User: The target is a bacterial DUF427 domain-containing protein: MARAVFNDTVIAESEDVEIVEGNVYFPPNALKKQHFHPTEHTTVCGWKGIASYYSVEAGGKTAENAAWTYRQPKPEAANIRDYVAFYPVIRVER

The starting antibody Fv, numbered sequentially along each chain: VH: EVQLVESGGGLVQPGGSLRLSCAASGFTFSEFRMSWVRQAPGKGLEWVANIGSKGKDTYYLDSLKGRFTISRDNAKNSLYLQMNSLRAEDTAVYYCARDGHGAQDALDPWGQGTLVTVSS VL: DIQMTQSPSSLSASVGDRVTITCRASQGIYNSLAWYQQKPGKAPKLLLYAADILASGVPSRFSGSGSGTDFTLTISSLQPEDFATYYCQQEVSYTLTFGQGTKVEIK

Predicted structure:
């Protein structure tokens, strides 16, 4: 059971995560959606594709652009399509 | 203490073969893509090849394709570079490096390198 | 292939100087650029990724900027330990390419 925690609040939880490059990727149905706010920020990875971002909000605090996802990943990253991973400001428990 | 330690470098004649190894420790090796990067004496960095975390997806500098083969053994936490039909211009320090950093594919960390000298 | 061209090839500077190094890509690479520092006899070390994000443990005097084709590494106040060769590297494709390097020497 993996969990993502921000400001003492569980924001994602799943037994069915993927681990890529040391990052725990949560399936889209594992997100507690009220805590996730899409942003306009993007980055590009050569083998995974274009990452879209969320800010994470819980308990009155916001971690800007703290989560990323690949909506149309390149083939080698197909297993994490729409999965969400987190920067270290979000605590991930495996 | 993430560590990458290359070995297998040495002196080899043109047309010869050599196999480089990189031993990884301090991280879950099977979760990461890995690269080889080389640096000829007094020259800049040149990327050689990389390999996906499962050992299936490989990419090479075009001029090296067919002569060099990247591989990995996740059970042994090891990365390899088989170099065949070596030429003088392959003389370089060869580094292994771990791909991936956040959502990006930057190289961190790097090993100390192993010297390959190709001369007759 | 995406060619990366650095400028200048070398420079001389004094401790305390502001140093600027540029990197130009032959085609658009978005923000997919990393910077590395290499000291003689040592392996390269990651400084920045995604054009402007500092790697862990890198001093705040290092900064990056740019997107598309033109990128800049800045050292706001050069320190003795910063005399090294700096490389940019595109990370937008499966295959990676480096700039030719910029050597920063003590004046």
């Amino acid at each position: 059971m993996a969990r993502a925690v921000f400001n003492d609040t569980v924001i994602a939880e799943s037994e069915d995560v993927e681990i890529v490059e040391g990052n725990v990727y949560f399936p889209p149905n594992a997100l507690k959606k009220q805590h996730f706010h899409p942003t306009e920020h993007t980055t590009v990875c050569g083998w995974k594709g274009i990452a879209s971002y969320y800010s994470v909000e819980a308990g009155g605090k916001t971690a800007e652009n703290a989560a990323w996802t690949y909506r149309q990943p390149k083939p080698e990253a197909a297993n994490i399509r729409d999965y969400v991973a987190f920067y270290p400001v979000i605590r991930v428990e495996r | 203490e993430v560590q990458l330690v290359e070995s297998g470098g040495g002196l080899v004649q043109p047309g010869g073969s050599l196999r480089l190894s990189c031993a990884a420790s301090g991280f879950t090796f099977s979760e990461f893509r890995m690269s080889w990067v080389r640096q000829a004496p007094g020259k800049g960095l040149e990327w050689v090849a990389n390999i996906g975390s499962k050992g299936k997806d490989t990419y090479y500098l075009d001029s090296l394709k067919g002569r060099f083969t990247i591989s990995r053994d996740n059970a042994k936490n090891s990365l390899y570079l088989q170099m065949n039909s070596l030429r003088a211009e392959d003389t370089a320090v060869y580094y292994c490096a771990r791909d991936g950093h956040g959502a990006q594919d930057a190289l961190d960390p790097w090993g100390q390198g192993t010297l390959v000298t190709v001369s007759s | 292939d995406i060619q990366m061209t650095q400028s200048p090839s070398s420079l001389s500077a004094s401790v305390g100087d502001r140093v600027t190094i540029t990197c130009r890509a032959s085609q658009g690479i978005y923000n997919s650029l990393a910077w590395y520092q290499q000291k003689p006899g040592k392996a390269p070390k990651l400084l920045l990724y995604a054009a402007d994000i500092l790697a862990s443990g890198v001093p705040s005097r290092f900064s990056g900027s740019g997107s598309g084709t033109d990128f800049t590494l800045t050292i706001s106040s050069l320190q003795p330990e910063d005399f090294a060769t700096y490389y940019c590297q595109q990370e937008v494709s499966y295959t990676l390419t480096f700039g030719q390097g910029t050597k920063v020497e003590i004046k």

Reply: Every structure and binding effect here is computed, not measured.

User: VH F32 meets target E21 and G22, VH D57 target E76, VH A103 target W68 and Y70, and VL V92 target V44. Can I order VH F32Y+D57Y+A103P with VL V92F without losing binding?

Reply: Yes, predicted binding improves, making this the current lead. All four keep their partners, and CDR-H3's P103 adds target Y87. Extra packing and removing an acid beside E76 may both help.

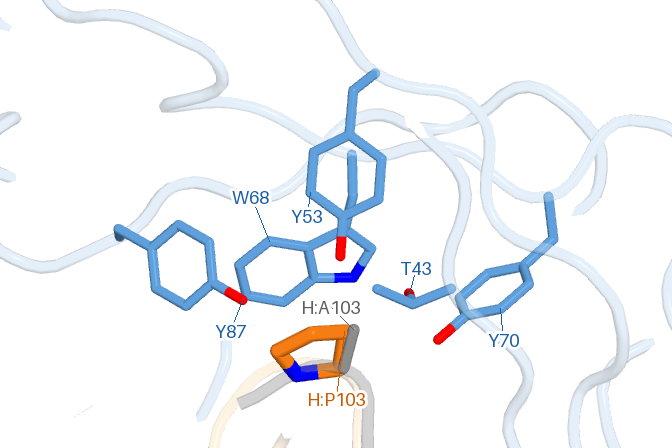
VH A103P near target W68, Y70 and Y87, with the old side chain gray, the new orange and target residues blue. Here and below, any dashes link polar atoms that lie close in one sampled model; a bond that most other predictions lack is treated as absent in the text.

User: In CDR-H3, D99 grazes target E21, while D105 sits near E21 and against target W47. What is the expected outcome of VH D99S+D105P?

Reply: Probably much improved binding, so this becomes the current lead. S99 still grazes E21, and P105 packs against target C45. Removing two acids near E21 likely relieves repulsion.

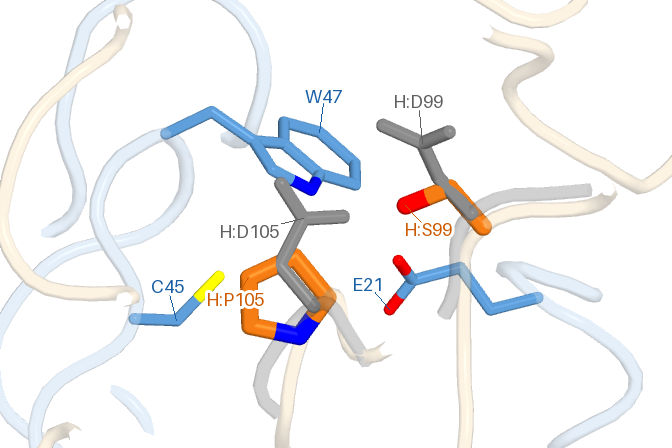
VH D99S+D105P near target E21, C45 and W47.

User: VH R33 contacts target W47 and salt-bridges target E76. VH G102 and VL E91 make backbone hydrogen bonds to target N23 and G46, respectively, and VL I53 brushes target Y87. Does binding survive VH R33F+G102T with VL I53M+E91T?

Reply: No, predicted binding weakens sharply, with no reliable docking. Phenylalanine cannot form the salt bridge, one possible cause.

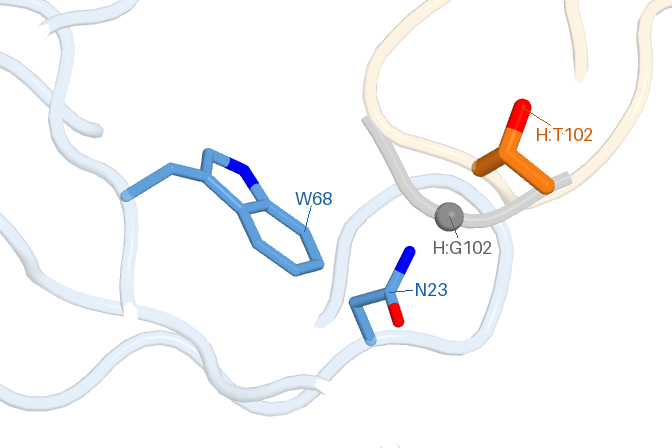
VH G102T near target N23 and W68.

User: VH E31 touches target I19, hydrogen-bonds target E21's backbone and salt-bridges target R94; VH G100 skims E21. What does VH E31R+G100T do to affinity?

Reply: It greatly lowers predicted affinity. T100 hydrogen-bonds E21's backbone, but R31 only grazes I19 and E21. Charge reversal near R94 is a likely cost.

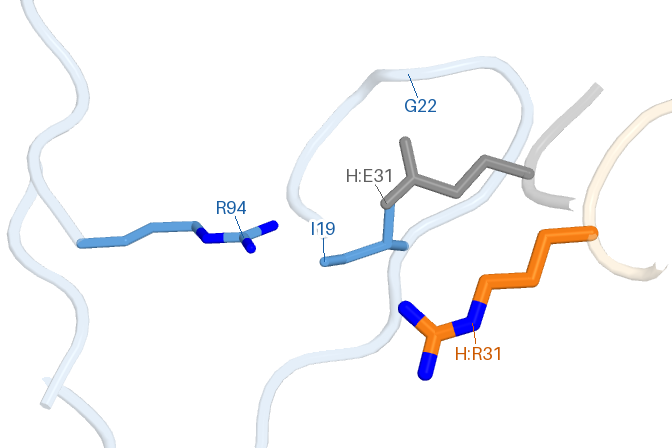
VH E31R near target I19 and R94.

User: VH Y57 rests on target E76. VL N31, in CDR-L1, hydrogen-bonds target T42's backbone and touches target T43. Does VH Y57I with VL N31Y leave binding intact?

Reply: No, modelled binding is badly impaired. I57 keeps E76, but Y31 trades both threonines for target H41, suggesting that asparagine fits better.

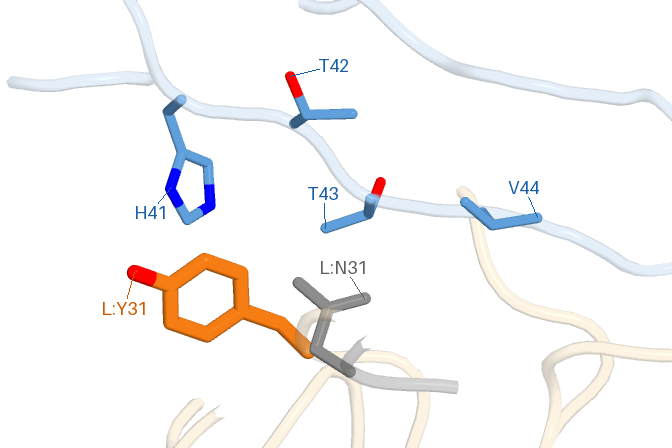
VL N31Y near target H41, T42 and T43.

User: VH R33 holds target W47 and E76, and VH S99 grazes target E21. VH P103 packs against target W68 and Y87, its backbone bonding target K48 and Y70. VL T95 has no lasting contact. Predict complex formation for VH R33I+S99V+P103A with VL T95P.

Reply: It is predicted to be strongly disfavoured, with no settled pose. Losing arginine's charge or proline's rigidity could contribute.

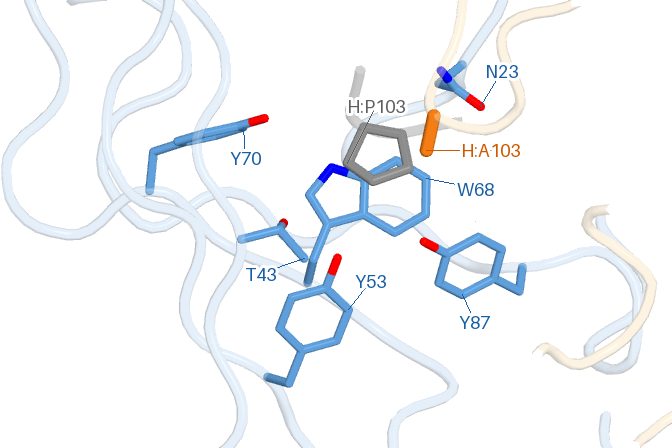
VH P103A near target W68, Y70 and Y87.

User: VH G52, in CDR-H2, just reaches target E76, and VH S99 target E21. Can I safely order VH G52R+S99Y?

Reply: No, predicted binding drops steeply, and the pose is uncertain. These positions may lack room for bulk.

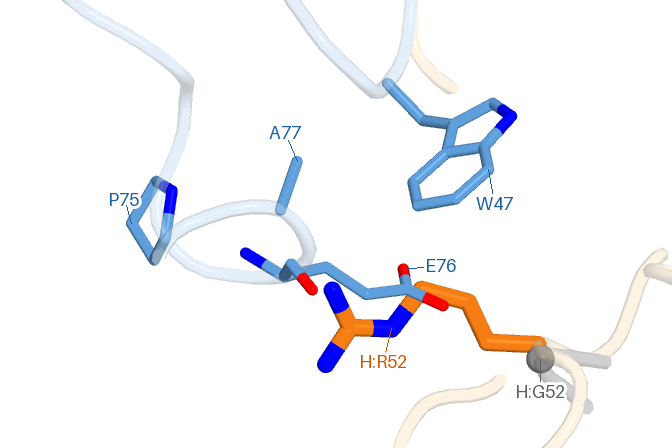
VH G52R overlaid on the earlier pose, near target W47 and E76.

User: VH Y32 covers target E21 and G22, VH R33 target W47 and E76, and VL Y94 also W47; VL I53 brushes target Y87. What should I expect from VH Y32L+R33S with VL I53L+Y94P?

Reply: Probably greatly diminished binding, without a dependable pose. Both side chains packing against W47 are replaced, which may matter.

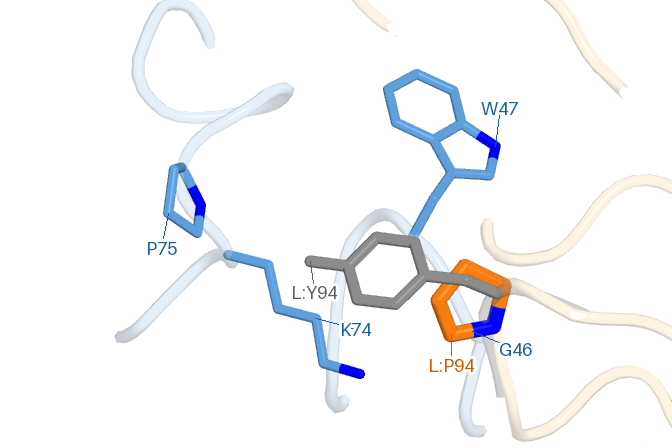
VL Y94P overlaid on the earlier pose, near target G46 and W47.

User: VH Y32 lies against target E21 and G22, and VL N31 against target T42 and T43. Does binding survive VH Y32A with VL N31K?

Reply: No, it is predicted to weaken greatly. VH Y59 gains a hydrogen bond to target E76, but neither new residue holds a contact. Alanine is probably too short, and lysine poorly shaped.

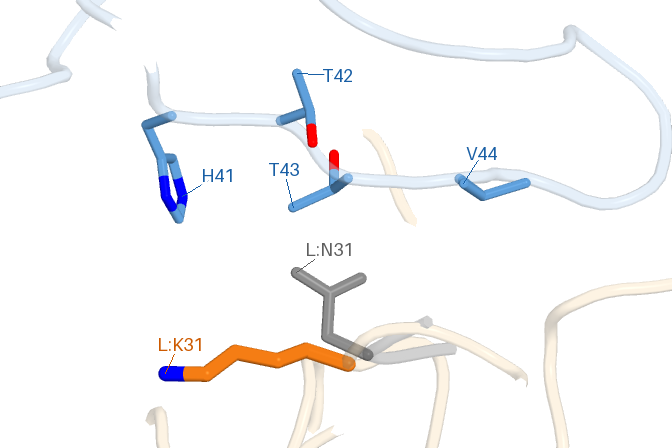
VL N31K near target T42 and T43.

User: VH Y32 touches target E21 and G22, and VH G102's backbone bonds target N23. What does VH Y32N+G102E do to affinity?

Reply: Computed affinity falls sharply. N32 loses contact. E102 keeps N23, salt-bridges target K48 and reaches target W68 and Y70, but lies near acidic E21. VH P103 loses those same K48, W68 and Y70 contacts, suggesting displacement.

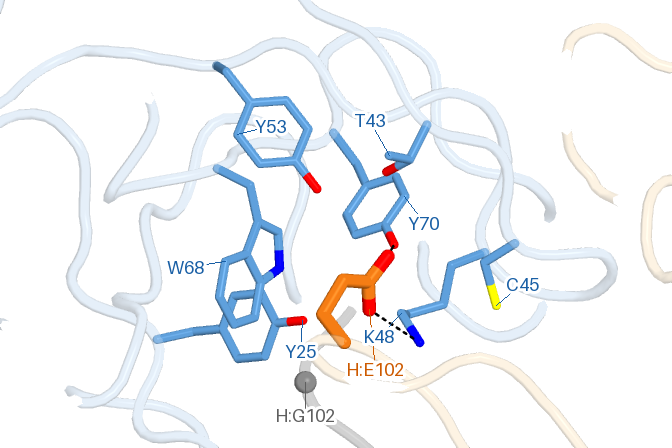
VH G102E near target K48, W68 and Y70.

User: VH E31 engages target I19, E21 and R94, and VH Y57 target E76. VH G100 skims E21, and VL I53 target Y87. Does VH E31K+Y57N+G100K with VL I53L leave binding intact?

Reply: No, predicted binding suffers heavily, and no convincing pose emerges. A positive charge facing R94 is again a suspect.

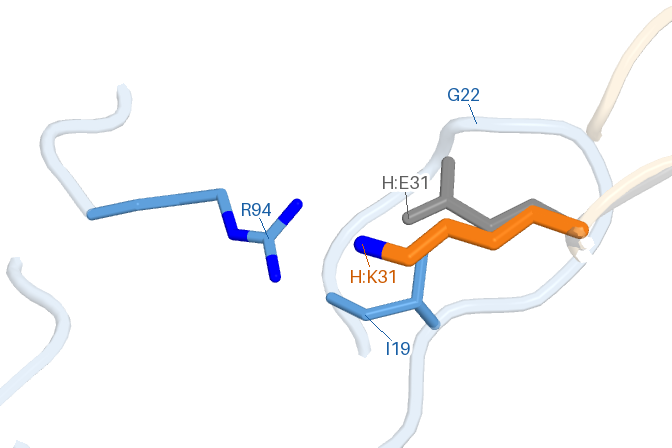
VH E31K overlaid on the earlier pose, near target I19 and R94.

User: VH Q104 hydrogen-bonds target V44's backbone, VL F92 packs against V44, VL I53 brushes target Y87, and VL L96 has no stable contact. Predict complex formation for VH Q104P with VL I53K+F92Y+L96F.

Reply: It is predicted to be strongly disfavoured. Y92 keeps V44, K53 packs against Y87, and F96 stays uninvolved. P104 touches target T43 but loses the V44 bond. Backbone bonds to target N23, K48 and Y70 also vanish, suggesting a distorted CDR-H3.

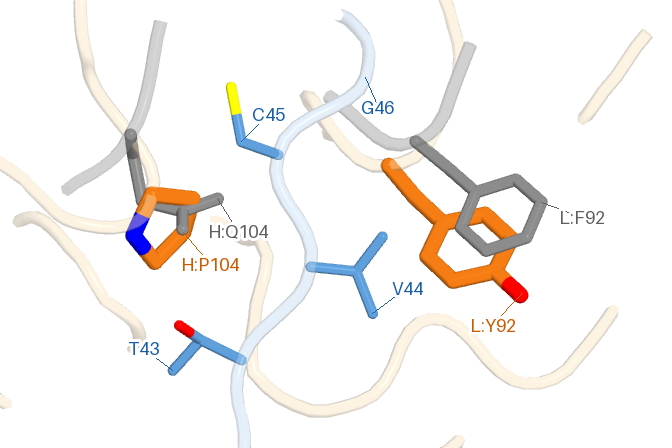
VH Q104P and VL F92Y near target T43 and V44.

User: VH Y57 meets target E76, VL Y30 target V44, and VL N31 target T42 and T43; framework VL Y49 grazes target Y87. Can I order VH Y57E with VL Y30N+N31G+Y49L without losing binding?

Reply: No, predicted binding drops greatly. N30 keeps V44, but G31 and L49 lose contact, and E57 puts an acid back beside E76, probably causing repulsion.

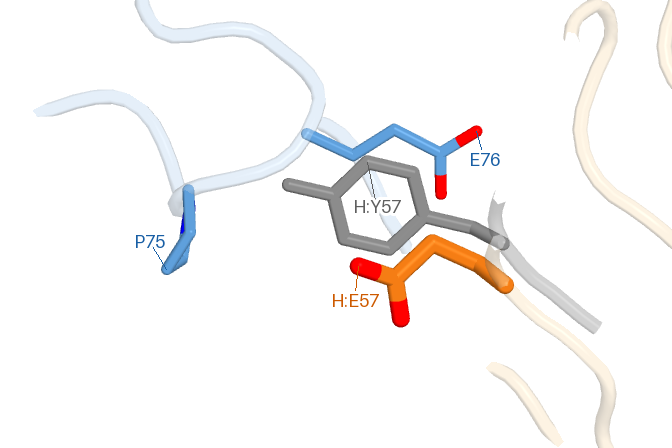
VH Y57E near target P75 and E76.

User: In CDR-L3, E91 bonds target G46 backbone to backbone, and Y94 touches target W47. VH G100 skims target E21, and VL I53 target Y87. What is expected from VH G100V with VL I53R+E91S+Y94V?

Reply: Probably much weaker binding. R53 packs against Y87 and V94 against G46 and W47, but V100 loses contact and S91 its hydrogen bond. CDR-H3's backbone bonds also rearrange, so the cost may be shared.

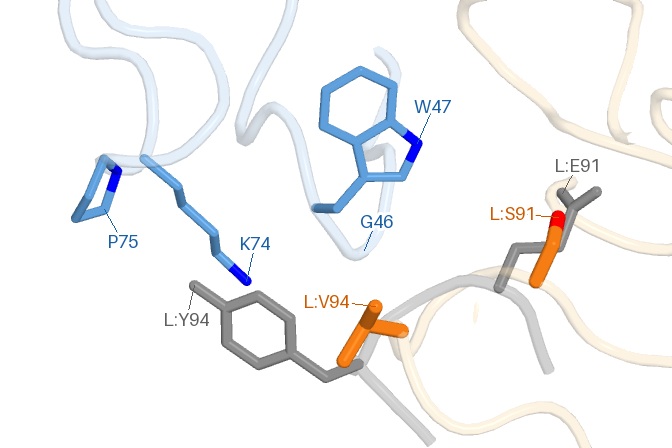
VL E91S+Y94V near target G46 and W47.

User: VH E31 contacts target I19, E21 and R94, and VL Y94 target W47. Does binding survive VH E31Y with VL Y94T?

Reply: No, predicted binding weakens. T94 keeps W47, and Y31 keeps I19 and E21, but the R94 salt bridge disappears. That loss or threonine's smaller surface could explain it.

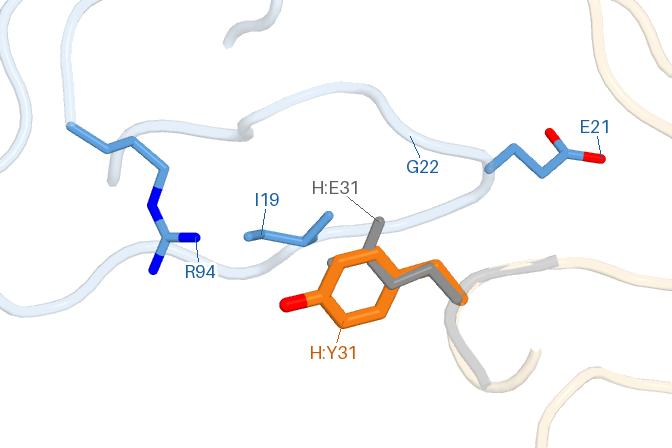
VH E31Y near target I19, E21 and R94.

User: VH R33 holds target W47 and E76, and VL F92 target V44. What does VH R33G with VL F92L do to affinity?

Reply: It lowers predicted affinity markedly, and the pose shifts. G33 only grazes target W47 and E21, while L92 bonds V44's backbone. CDR-H2 gains W47 and E76 contacts as VH E31 loses target I19 and E21. R33 may anchor the original orientation.

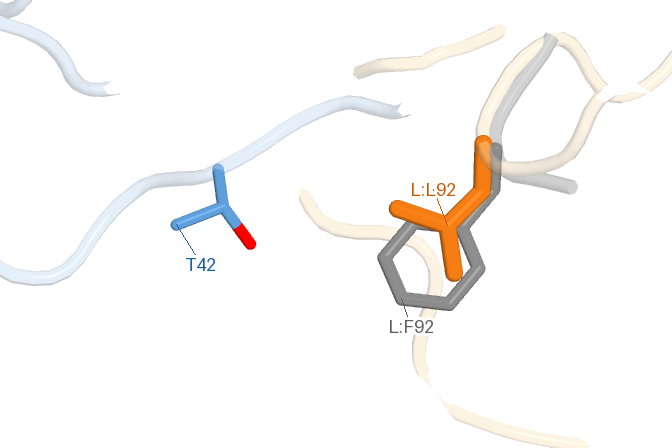
VL F92L near target T42, with the old binder overlaid on the new pose.

User: VH Y59 brushes target E76, and VL N31 engages target T42 and T43. Does VH Y59H with VL N31F leave binding intact?

Reply: No, modelled binding is impaired despite added packing on target Y87. H59 loses contact, and F31 moves to target H41. Every VL N31 replacement loses the T42 hydrogen bond, a plausible shared cost.

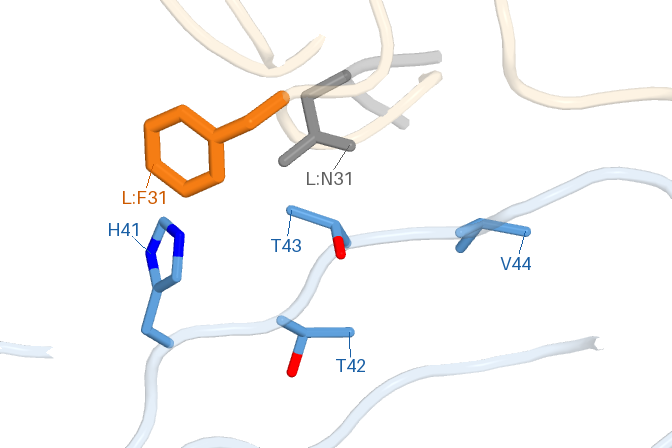
VL N31F near target H41, T42 and T43.

User: Which design is best overall, and what does this target want?

Reply: The second mutant, carrying VH F32Y+D57Y+D99S+A103P+D105P and VL V92F, has a confidently modelled interface and far better predicted binding than the start: VH: EVQLVESGGGLVQPGGSLRLSCAASGFTFSEYRMSWVRQAPGKGLEWVANIGSKGKYTYYLDSLKGRFTISRDNAKNSLYLQMNSLRAEDTAVYYCARSGHGPQPALDPWGQGTLVTVSS VL: DIQMTQSPSSLSASVGDRVTITCRASQGIYNSLAWYQQKPGKAPKLLLYAADILASGVPSRFSGSGSGTDFTLTISSLQPEDFATYYCQQEFSYTLTFGQGTKVEIK

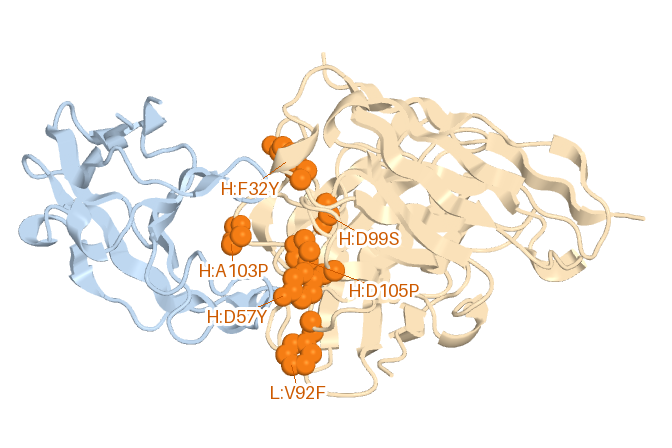
The final complex, with the target pale blue, the binder pale orange and changed side chains as orange spheres.

Changes always come in groups, so individual roles are inferred. The predictions favor an acid at VH 31 for target R94, an aromatic at VH 32 over target E21 and G22, arginine at VH 33 for target W47 and E76, and tyrosine at VH 57 against E76.

In CDR-H3, they favor small residues at 99 and 100, then G102, P103, Q104 and P105, which together engage target N23, V44, C45, K48, W68, Y70 and Y87. In VL, they favor aromatics at 30, 92 and 94 against target V44 and W47, with N31, S32 and E91 hydrogen-bonding the target backbone at T42, V44 and G46.

They disfavor acids crowding target E21 or E76, positive charge facing target R94, and added bulk at VH G52, G100 or G102.